# Designing a minibinder for a bacterial DUF5615 domain-containing protein

Target sequence: MTERYLANENFPGEMVRQLRNQGNDVLYAAESLVGSSDQAILDTALSQDRVVLTFDRDFGELVFRHRTPPASGIVLFRPGALSPNALLSFLQDFFASNPTVRNFFTVASPGQFRQVSLSDRRDAPL

Starting binder: SPMKYQPLSDEEYEEVLRLARELVDADEEEIARRLEELREEVPDEDPFDIMRPTLWQYLGELRAQ

Structure prediction before any mutation:
Amino acid sequence: MTERYLANENFPGEMVRQLRNQGNDVLYAAESLVGSSDQAILDTALSQDRVVLTFDRDFGELVFRHRTPPASGIVLFRPGALSPNALLSFLQDFFASNPTVRNFFTVASPGQFRQVSLSDRRDAPL
Amino acid sequence: SPMKYQPLSDEEYEEVLRLARELVDADEEEIARRLEELREEVPDEDPFDIMRPTLWQYLGELRAQ
Repeated sequence: MTERYLANENFPGEMVRQLRNQGNDVLYAAESLVGSSDQAILDTALSQDRVVLTFDRDFGELVFRHRTPPASGIVLFRPGALSPNALLSFLQDFFASNPTVRNFFTVASPGQFRQVSLSDRRDAPL
Repeated sequence: SPMKYQPLSDEEYEEVLRLARELVDADEEEIARRLEELREEVPDEDPFDIMRPTLWQYLGELRAQ
């Protein structure tokens, strides 16, 4: 399975290379969007139908505060304190598990991920 | 090692609803400030990030009543 991504500026370049080698279409903000605001990143991801890959916890606030349709999906990675090699292994494990990320807000931590649908959400009880 | 899917629990949905009720009359700036306070109180192991979309959904539902 291949996907269209926008990898935010702090996303590891080696993981971008691997994703591209696997056939994914990755726009890398460190290459093409240097100095762009988080809002500009979201606008680009939406206009180009890309799933955002980010470590920035505040990215969710921008998506939900502005009431703009989110990007086609968002993956927030929360690795904790990992060495560079362990960080790469964590990312490799996530993508190898091949979760559906389009139309989801996904939070990935070592060993697990959690998702909520951006389009088909659970109603409040009562 | 394989990644394990962990959906939101019923308790987590209840926690988000309680927060939405607290914030139902707040403007977006006040909501943002409250959420930042919560992040600072529990910076690690915080499930708060995954709850953000549901919080905004519940705010919308409560405000429509």

Every structure and binding outcome described here is a computational prediction, not a measurement.

## Y5E

Binder Y5, in the N-terminal loop, lies against target F113 and Q115. What happens when it becomes glutamate?

Computed binding goes up, and this design becomes the running best. E5 keeps only the F113 contact, while binder M3 leaves F113 and gains a backbone hydrogen bond to target S97. The loop may settle better, or an acid may suit this arginine-rich surface.

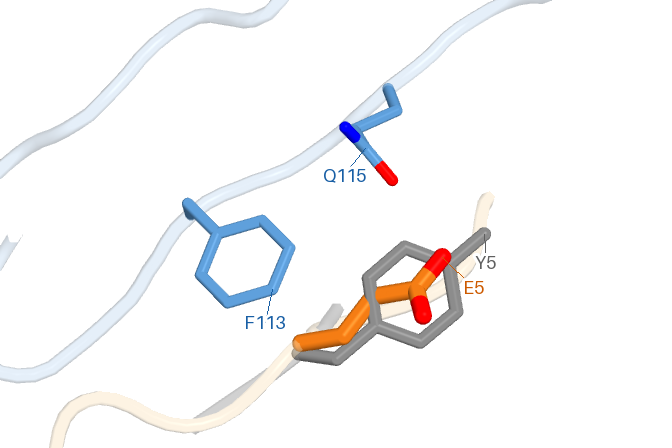
Y5E beside target F113 and Q115, with the old side chain gray, the new one orange and target residues blue. In every panel, a dashed line is a polar contact in that particular model; only those that persist from model to model count as bonds in the text.

## M3W+P7W+E28L+E61N

Binder M3 nestles against target F90 and F94, E28 pairs with target R65, and P7 and E61 make hydrogen bonds involving backbone atoms with target R114 and A124. How do these hydrophobic or neutral replacements fare?

The design comes out far behind in the prediction, with no reliable binding pose. Bulky tryptophans or the lost salt bridge could be responsible, but the swaps cannot be separated.

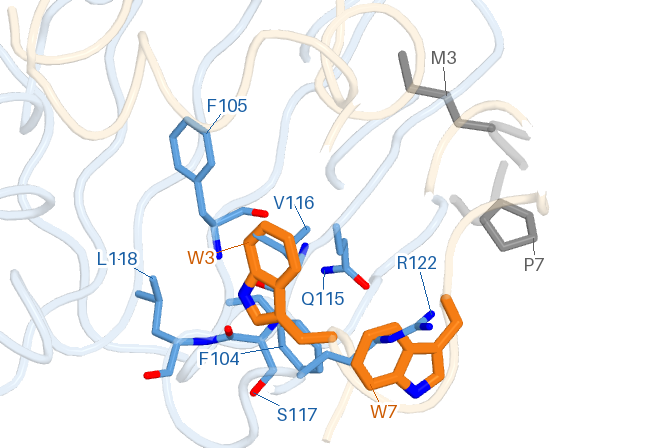
M3W and P7W laid onto the earlier pose, with target F105, V116 and R122.

## K4L+P7I+R39Q+D49R

Binder K4 and P7 hydrogen-bond through their backbones to target G111, F113 and R114. R39 pairs with target D58, and D49 with target R57 and R78. What follows from changing them together?

The modelled interaction gets much weaker, and the binder's placement is uncertain. D49R is a plausible culprit, since it puts a positive charge where arginines had an acidic partner.

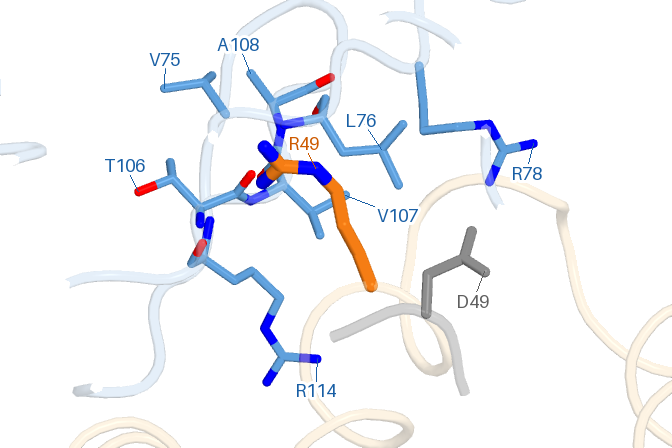
D49R laid onto the earlier pose, near target L76, R78 and V107.

## D46P

Binder D46, early in helix 3, forms a salt bridge with target R57. What does proline do here?

The swap is predicted to destabilize the complex. P46 rests on target S109 instead, and binder P7, L8 and D10 lose their contacts with target R114, V116 and R122. In this setting, the new packing apparently does not repay the lost charge pairing.

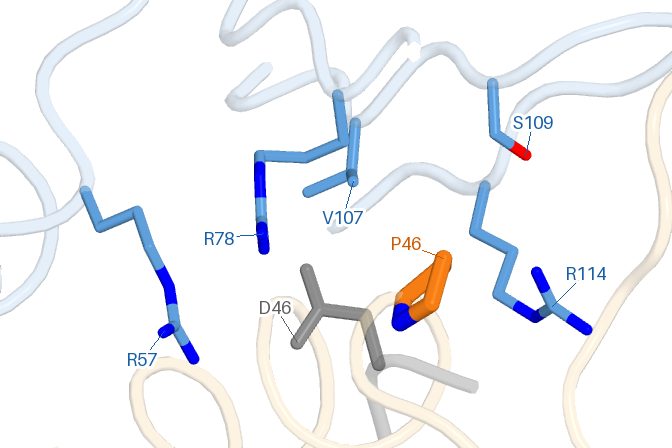
D46P with target R57, R78 and S109.

## E5K+R39Q+D46I

Binder E5 touches target F113, while R39 and D46 pair with target D58 and R57. How does the binder respond to reversing the first charge and removing the others?

Computed binding goes down sharply. K5 adds a hydrogen bond to target Q115 and I46 lies along target V107 to S109, but both salt bridges disappear. Those charge pairs may be worth more than the added contacts.

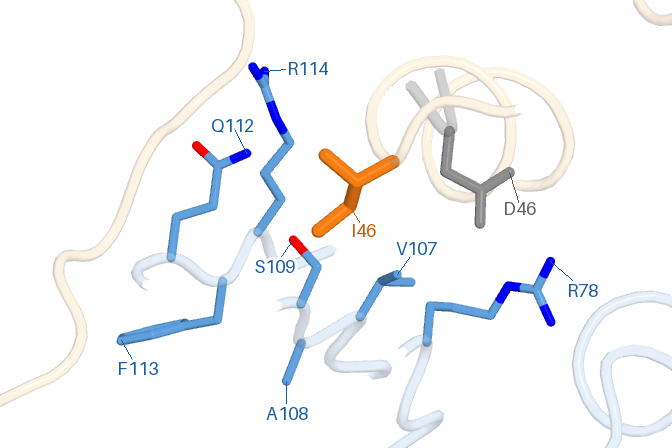
D46I beside target V107, A108 and S109.

## K4R+Q6N+L17N+T54E

Binder K4 and Q6 pair their backbones with target G111 to R114, L17 leans on target P125, and T54 grazes target V116. What do these swaps bring?

They leave the design well behind in the prediction. The backbone pairing survives and E54 meets V116, but N17 has no lasting partner. Losing leucine's hydrophobic contact and placing an acid against valine could both hurt.

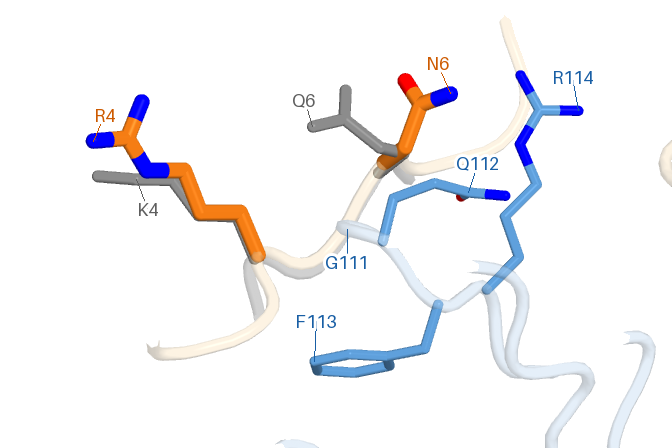
Q6N and K4R alongside target G111, Q112, F113 and R114.

## K4H

Binder K4 hydrogen-bonds to target G111 and F113, backbone to backbone. Does histidine make a difference?

Computed binding stays about level, so the Y5E design remains the running best. H4 makes the same bonds, suggesting that the backbone matters more here than the side chain.

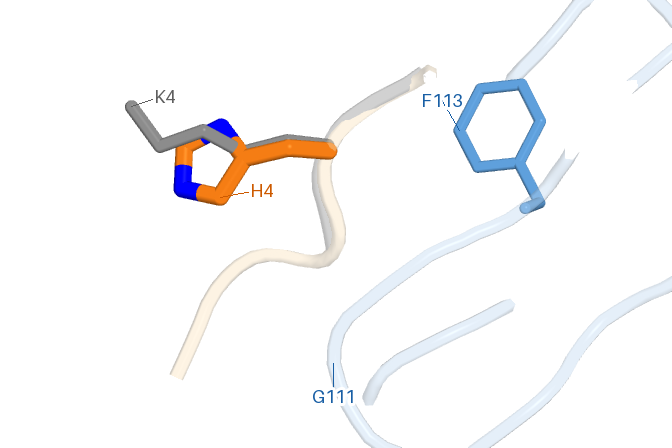
K4H beside target G111 and F113.

## Q6L+D10E+E28T+E61F

Binder Q6 lies on target Q112, D10 and E28 pair with target R122 and R65, and E61 hydrogen-bonds to target A124 near the like-charged D123. Where does this combination land?

It is predicted to destabilize the complex severely, and no dependable pose emerges. Giving up polar contacts at several sites may outweigh any relief of repulsion from D123.

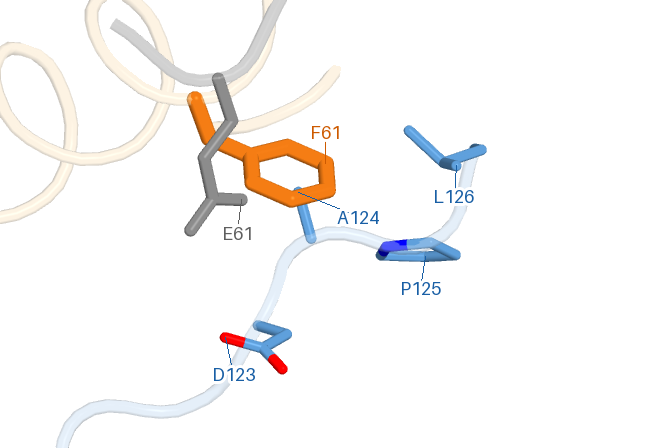
E61F laid onto the earlier pose, near target D123, A124, P125 and L126.

## K4R+R21K+E28L+P53F

Binder K4 pairs with the target's backbone, R21 brushes target P125 and L126, E28 bridges to target R65, and P53 sits against target F64, F105 and V116. What is the effect of replacing them?

The modelled interaction gets far weaker, with no trustworthy pose. Phenylalanine may overcrowd the spot that proline occupies, though E28L also removes a salt bridge.

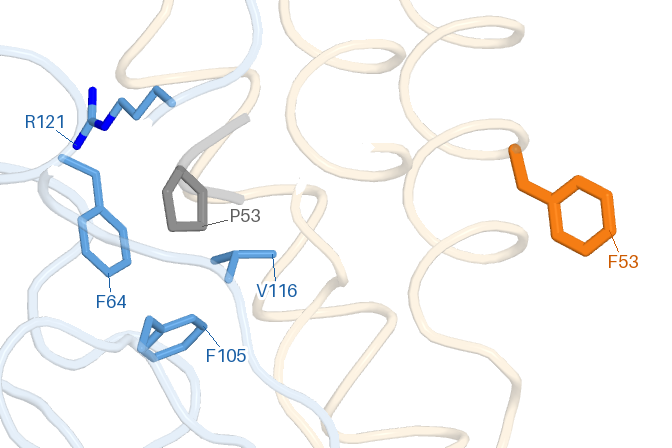
P53F laid onto the earlier pose, among target F64, F105 and V116.

## Y13R

Binder Y13, in helix 1, rests against target R122. How does arginine compare?

It comes out behind in the prediction. R13 finds no stable contact, and binder D10 loses its salt bridge to R122. An aromatic ring can lie against an arginine, whereas another positive charge probably repels it.

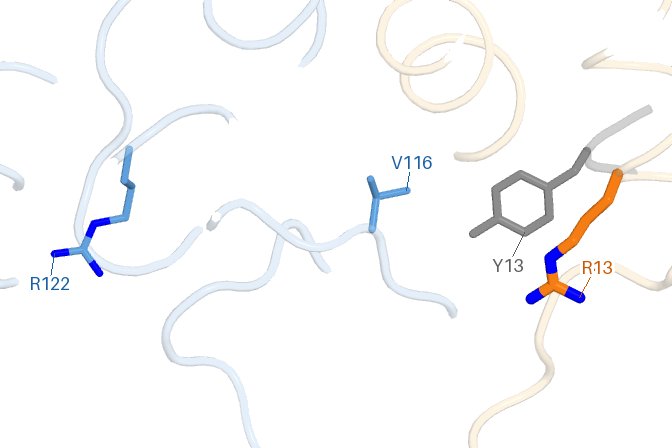
Y13R near target V116 and R122.

## M3F+K4E+D46P+G60N

Binder M3 contacts target F90 and F94, K4 pairs with the target's backbone, D46 bridges to target R57, and G60 has no regular partner. What do these swaps do together?

Computed binding goes up, making this the running best. F3 keeps methionine's contacts and also presses on target S97, E4 preserves the backbone bonds, and P46 touches target S109. N60 hydrogen-bonds to the backbone of target F64 and reaches R67.

Since D46P alone is unfavorable, the gain likely comes from the other swaps or their combination, perhaps through aromatic packing and the new hydrogen bond. The contacts of binder P7, L8 and D10 vanish here too, so they appear dispensable.

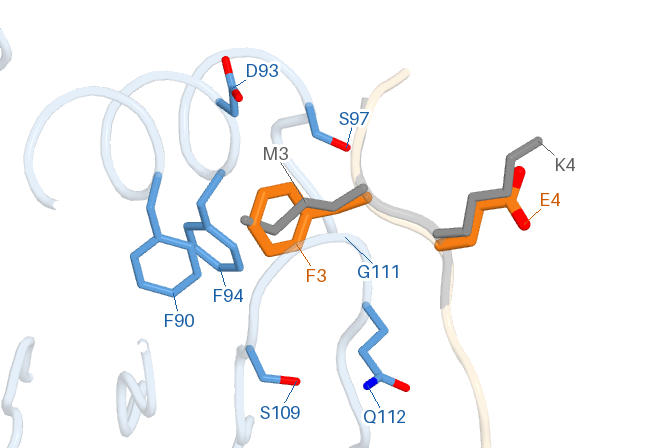
M3F and K4E with target F90, F94, S97 and G111.

## D49E

Binder D49, in helix 3, pairs with target R57 and R78 and touches L76 and V107. What changes with a longer acid?

The modelled interaction gets weaker. E49 keeps R57 and V107 but loses L76 and R78, even though binder E45 takes over the R78 salt bridge. Aspartate's shorter reach seems to fit this site better.

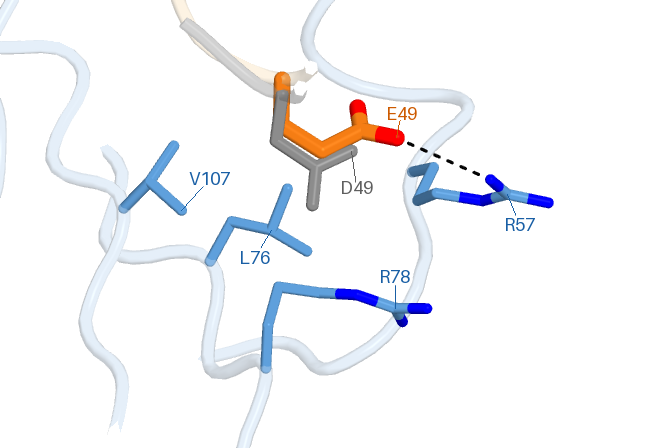
D49E among target R57, L76, R78 and V107.

## S1F+Y13R+E28D+D49V

Binder S1 hydrogen-bonds to target S97, Y13 now only skims target Q115, E28 pairs with target R65, and D49 with target R57 and R78. How does this set perform?

Computed binding goes down steeply. F1 and R13 make no lasting contact, D28 hardly reaches R65, and V49 keeps only target V107. Losing the acid–arginine pairs is a likely cause, though no swap is isolated.

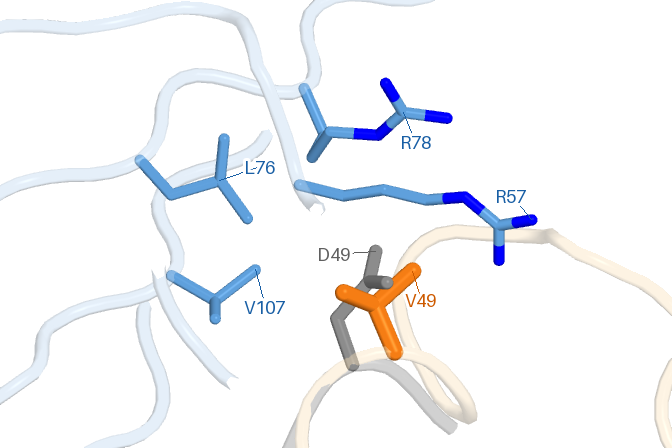
D49V with target R57, L76, R78 and V107.

## P2Y+P47Y+Q65N

Binder P2 lightly touches target S97 and G111, P47 rests on target R114, and Q65 brushes target L126. What comes of tyrosines at the prolines and a shorter final residue?

The design comes out behind in the prediction. Y2 gains contacts with target D93, A96 and S97, but Y47 scarcely meets R114, and binder N65 and E61 both leave L126. The losses may outweigh the gain.

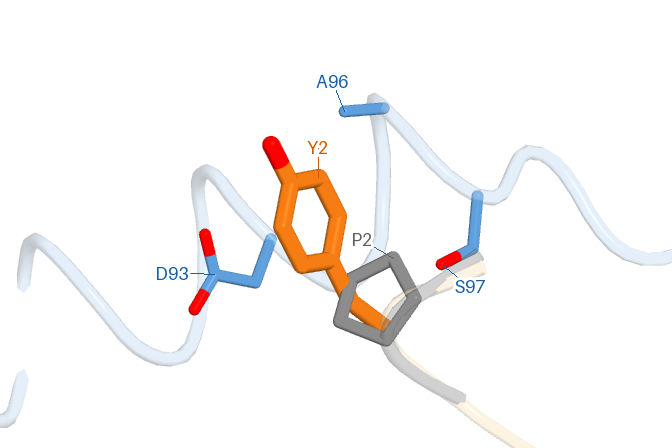
P2Y beside target D93, A96 and S97.

## P7D+R52K+E61G

Binder P7 grazes target R114, and R52 packs and pairs with target E61. The binder's own E61 bridges to target R122 and touches L126. What results from swapping these?

The changes are predicted to destabilize the complex greatly. D7 remains marginal, K52 keeps the salt bridge but not the packing, and G61 loses its contacts. Glycine may also loosen helix 3.

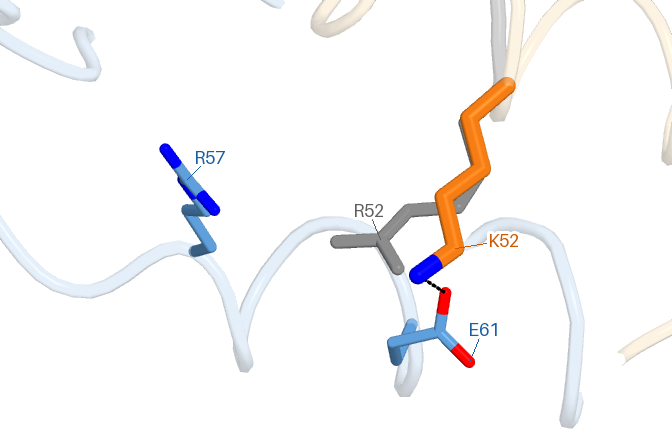
R52K near target R57 and E61.

## W56I

Binder W56, in helix 3, lies across target F64 and R65. How does isoleucine behave in its place?

The modelled interaction gets much weaker. I56 touches F64 alone, and the salt bridges from binder E28 to target R65 and binder R52 to target E61 both break. Tryptophan's broad ring probably covers this patch and steadies the neighboring charge pairs.

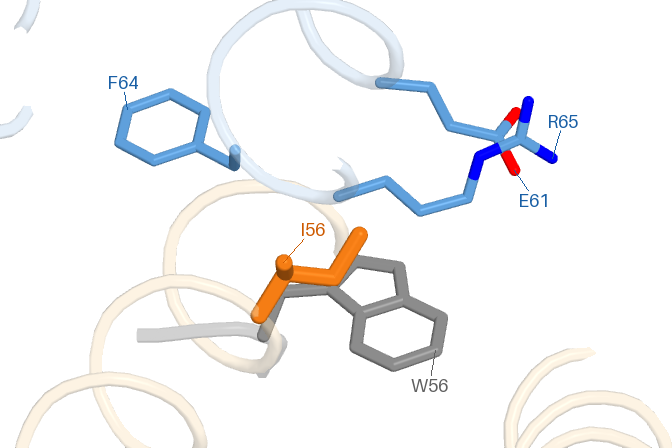
W56I beside target E61, F64 and R65.

## A32E+P47R+P53A

Binder A32, in helix 2, has no regular partner, P47 rests on target R114, and P53 meets target F64 and F105. What happens with added charges and fewer prolines?

The design comes out ahead in the prediction and becomes the running best. E32 forms a salt bridge with target R65 despite lying near target E61, R47 stays on R114, and A53 keeps both phenylalanines. The new charge pair or a more regular helix 3 could explain the gain.

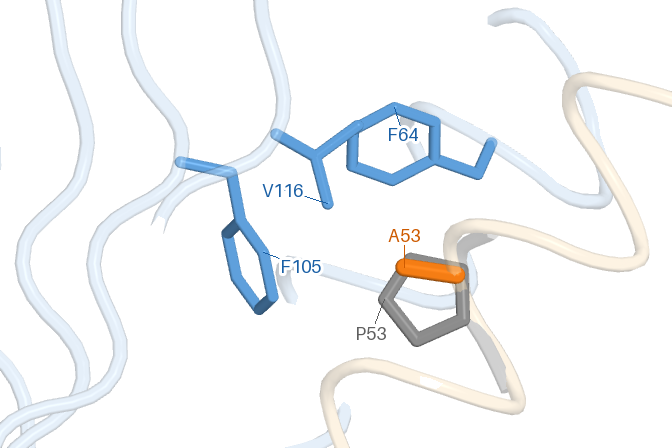
P53A with target F64, F105 and V116.

## L17F+E32W+E45T+Q57M

Binder L17 touches target P125 and L126, E32 and E45 pair with target R65 and R78, and Q57 hydrogen-bonds to the backbone of target S117. How does a more hydrophobic surface fare?

Computed binding goes down by a wide margin. M57 gains packing on target F64, V116, L118 and R121, and F17 shifts to target A124, but the hydrogen bond and both salt bridges go. The extra packing seems a poor substitute for them.

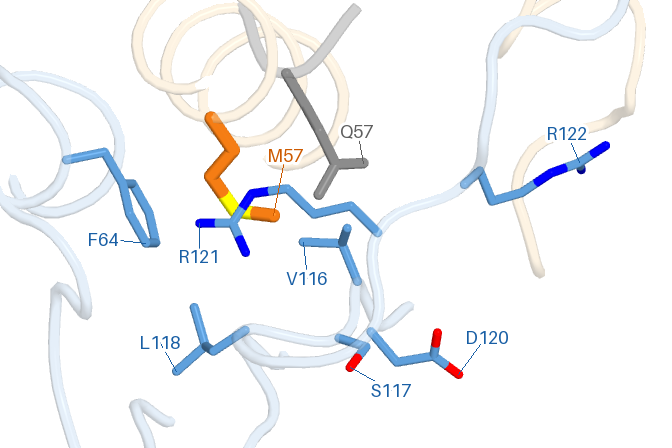
Q57M among target F64, V116, L118 and R121.

## T54V

Binder T54, in helix 3, makes only glancing contact with target V116. What does trading its hydroxyl for a methyl do?

The modelled interaction gets weaker, so the running best stands. V54 is just as marginal against V116, and binder E32 stops packing on target R65. These contacts do not clearly explain the drop.

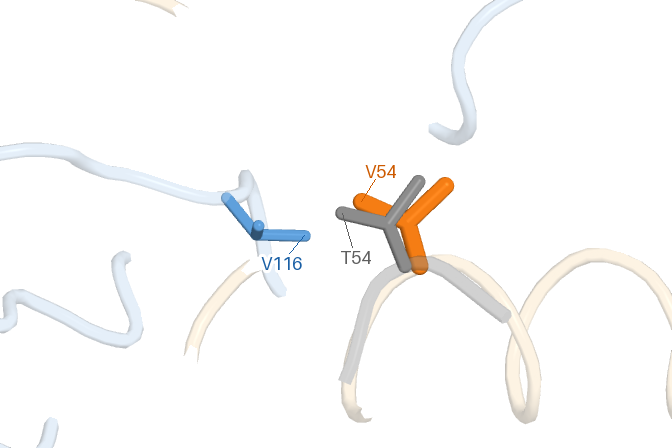
T54V beside target V116.

## What this target wants from a binder

The best design carries M3F+K4E+Y5E+A32E+D46P+P47R+P53A+G60N and comes out far ahead of the start in the prediction.

Final binder: SPFEEQPLSDEEYEEVLRLARELVDADEEEIERRLEELREEVPDEPRFDIMRATLWQYLNELRAQ

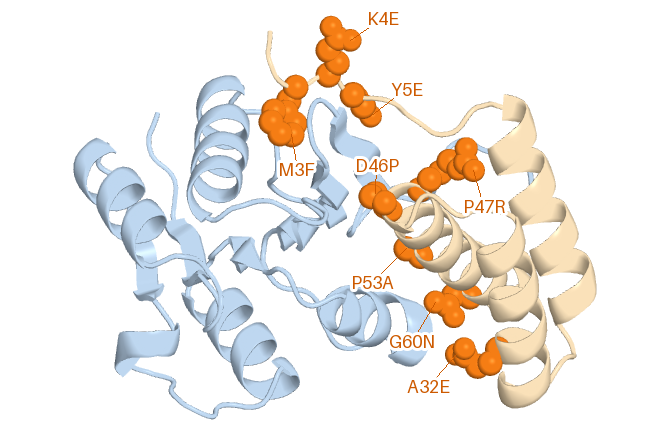
The final complex, with the target pale blue, the binder pale orange and side chains that differ from the start as orange spheres.

The predictions favor an N-terminal loop that pairs binder positions 4 and 6 with target G111 to R114, backbone to backbone. Position 4 tolerates different side chains, glutamate beats tyrosine at 5, and phenylalanine at 3 fits against target F90 and F94.

In helix 3, they favor tryptophan at 56 over target F64 and R65, and aspartate rather than glutamate at 49 near target R78. The best design also places a small residue at 53 against target F64 and F105, isoleucine at 50 against target V107 and V116, and amides at 57 and 60 that hydrogen-bond to the target's backbone. Its acids at 28, 32, 45 and 61 pair with the target's arginines, while Y13 and L17 contact the target's tail.

The predictions disfavor arginine at 13, valine at 54 and isoleucine at 56. They also argue against bulk at 53 and against trading salt bridges for hydrophobic contacts, although that evidence comes mostly from designs with several swaps at once.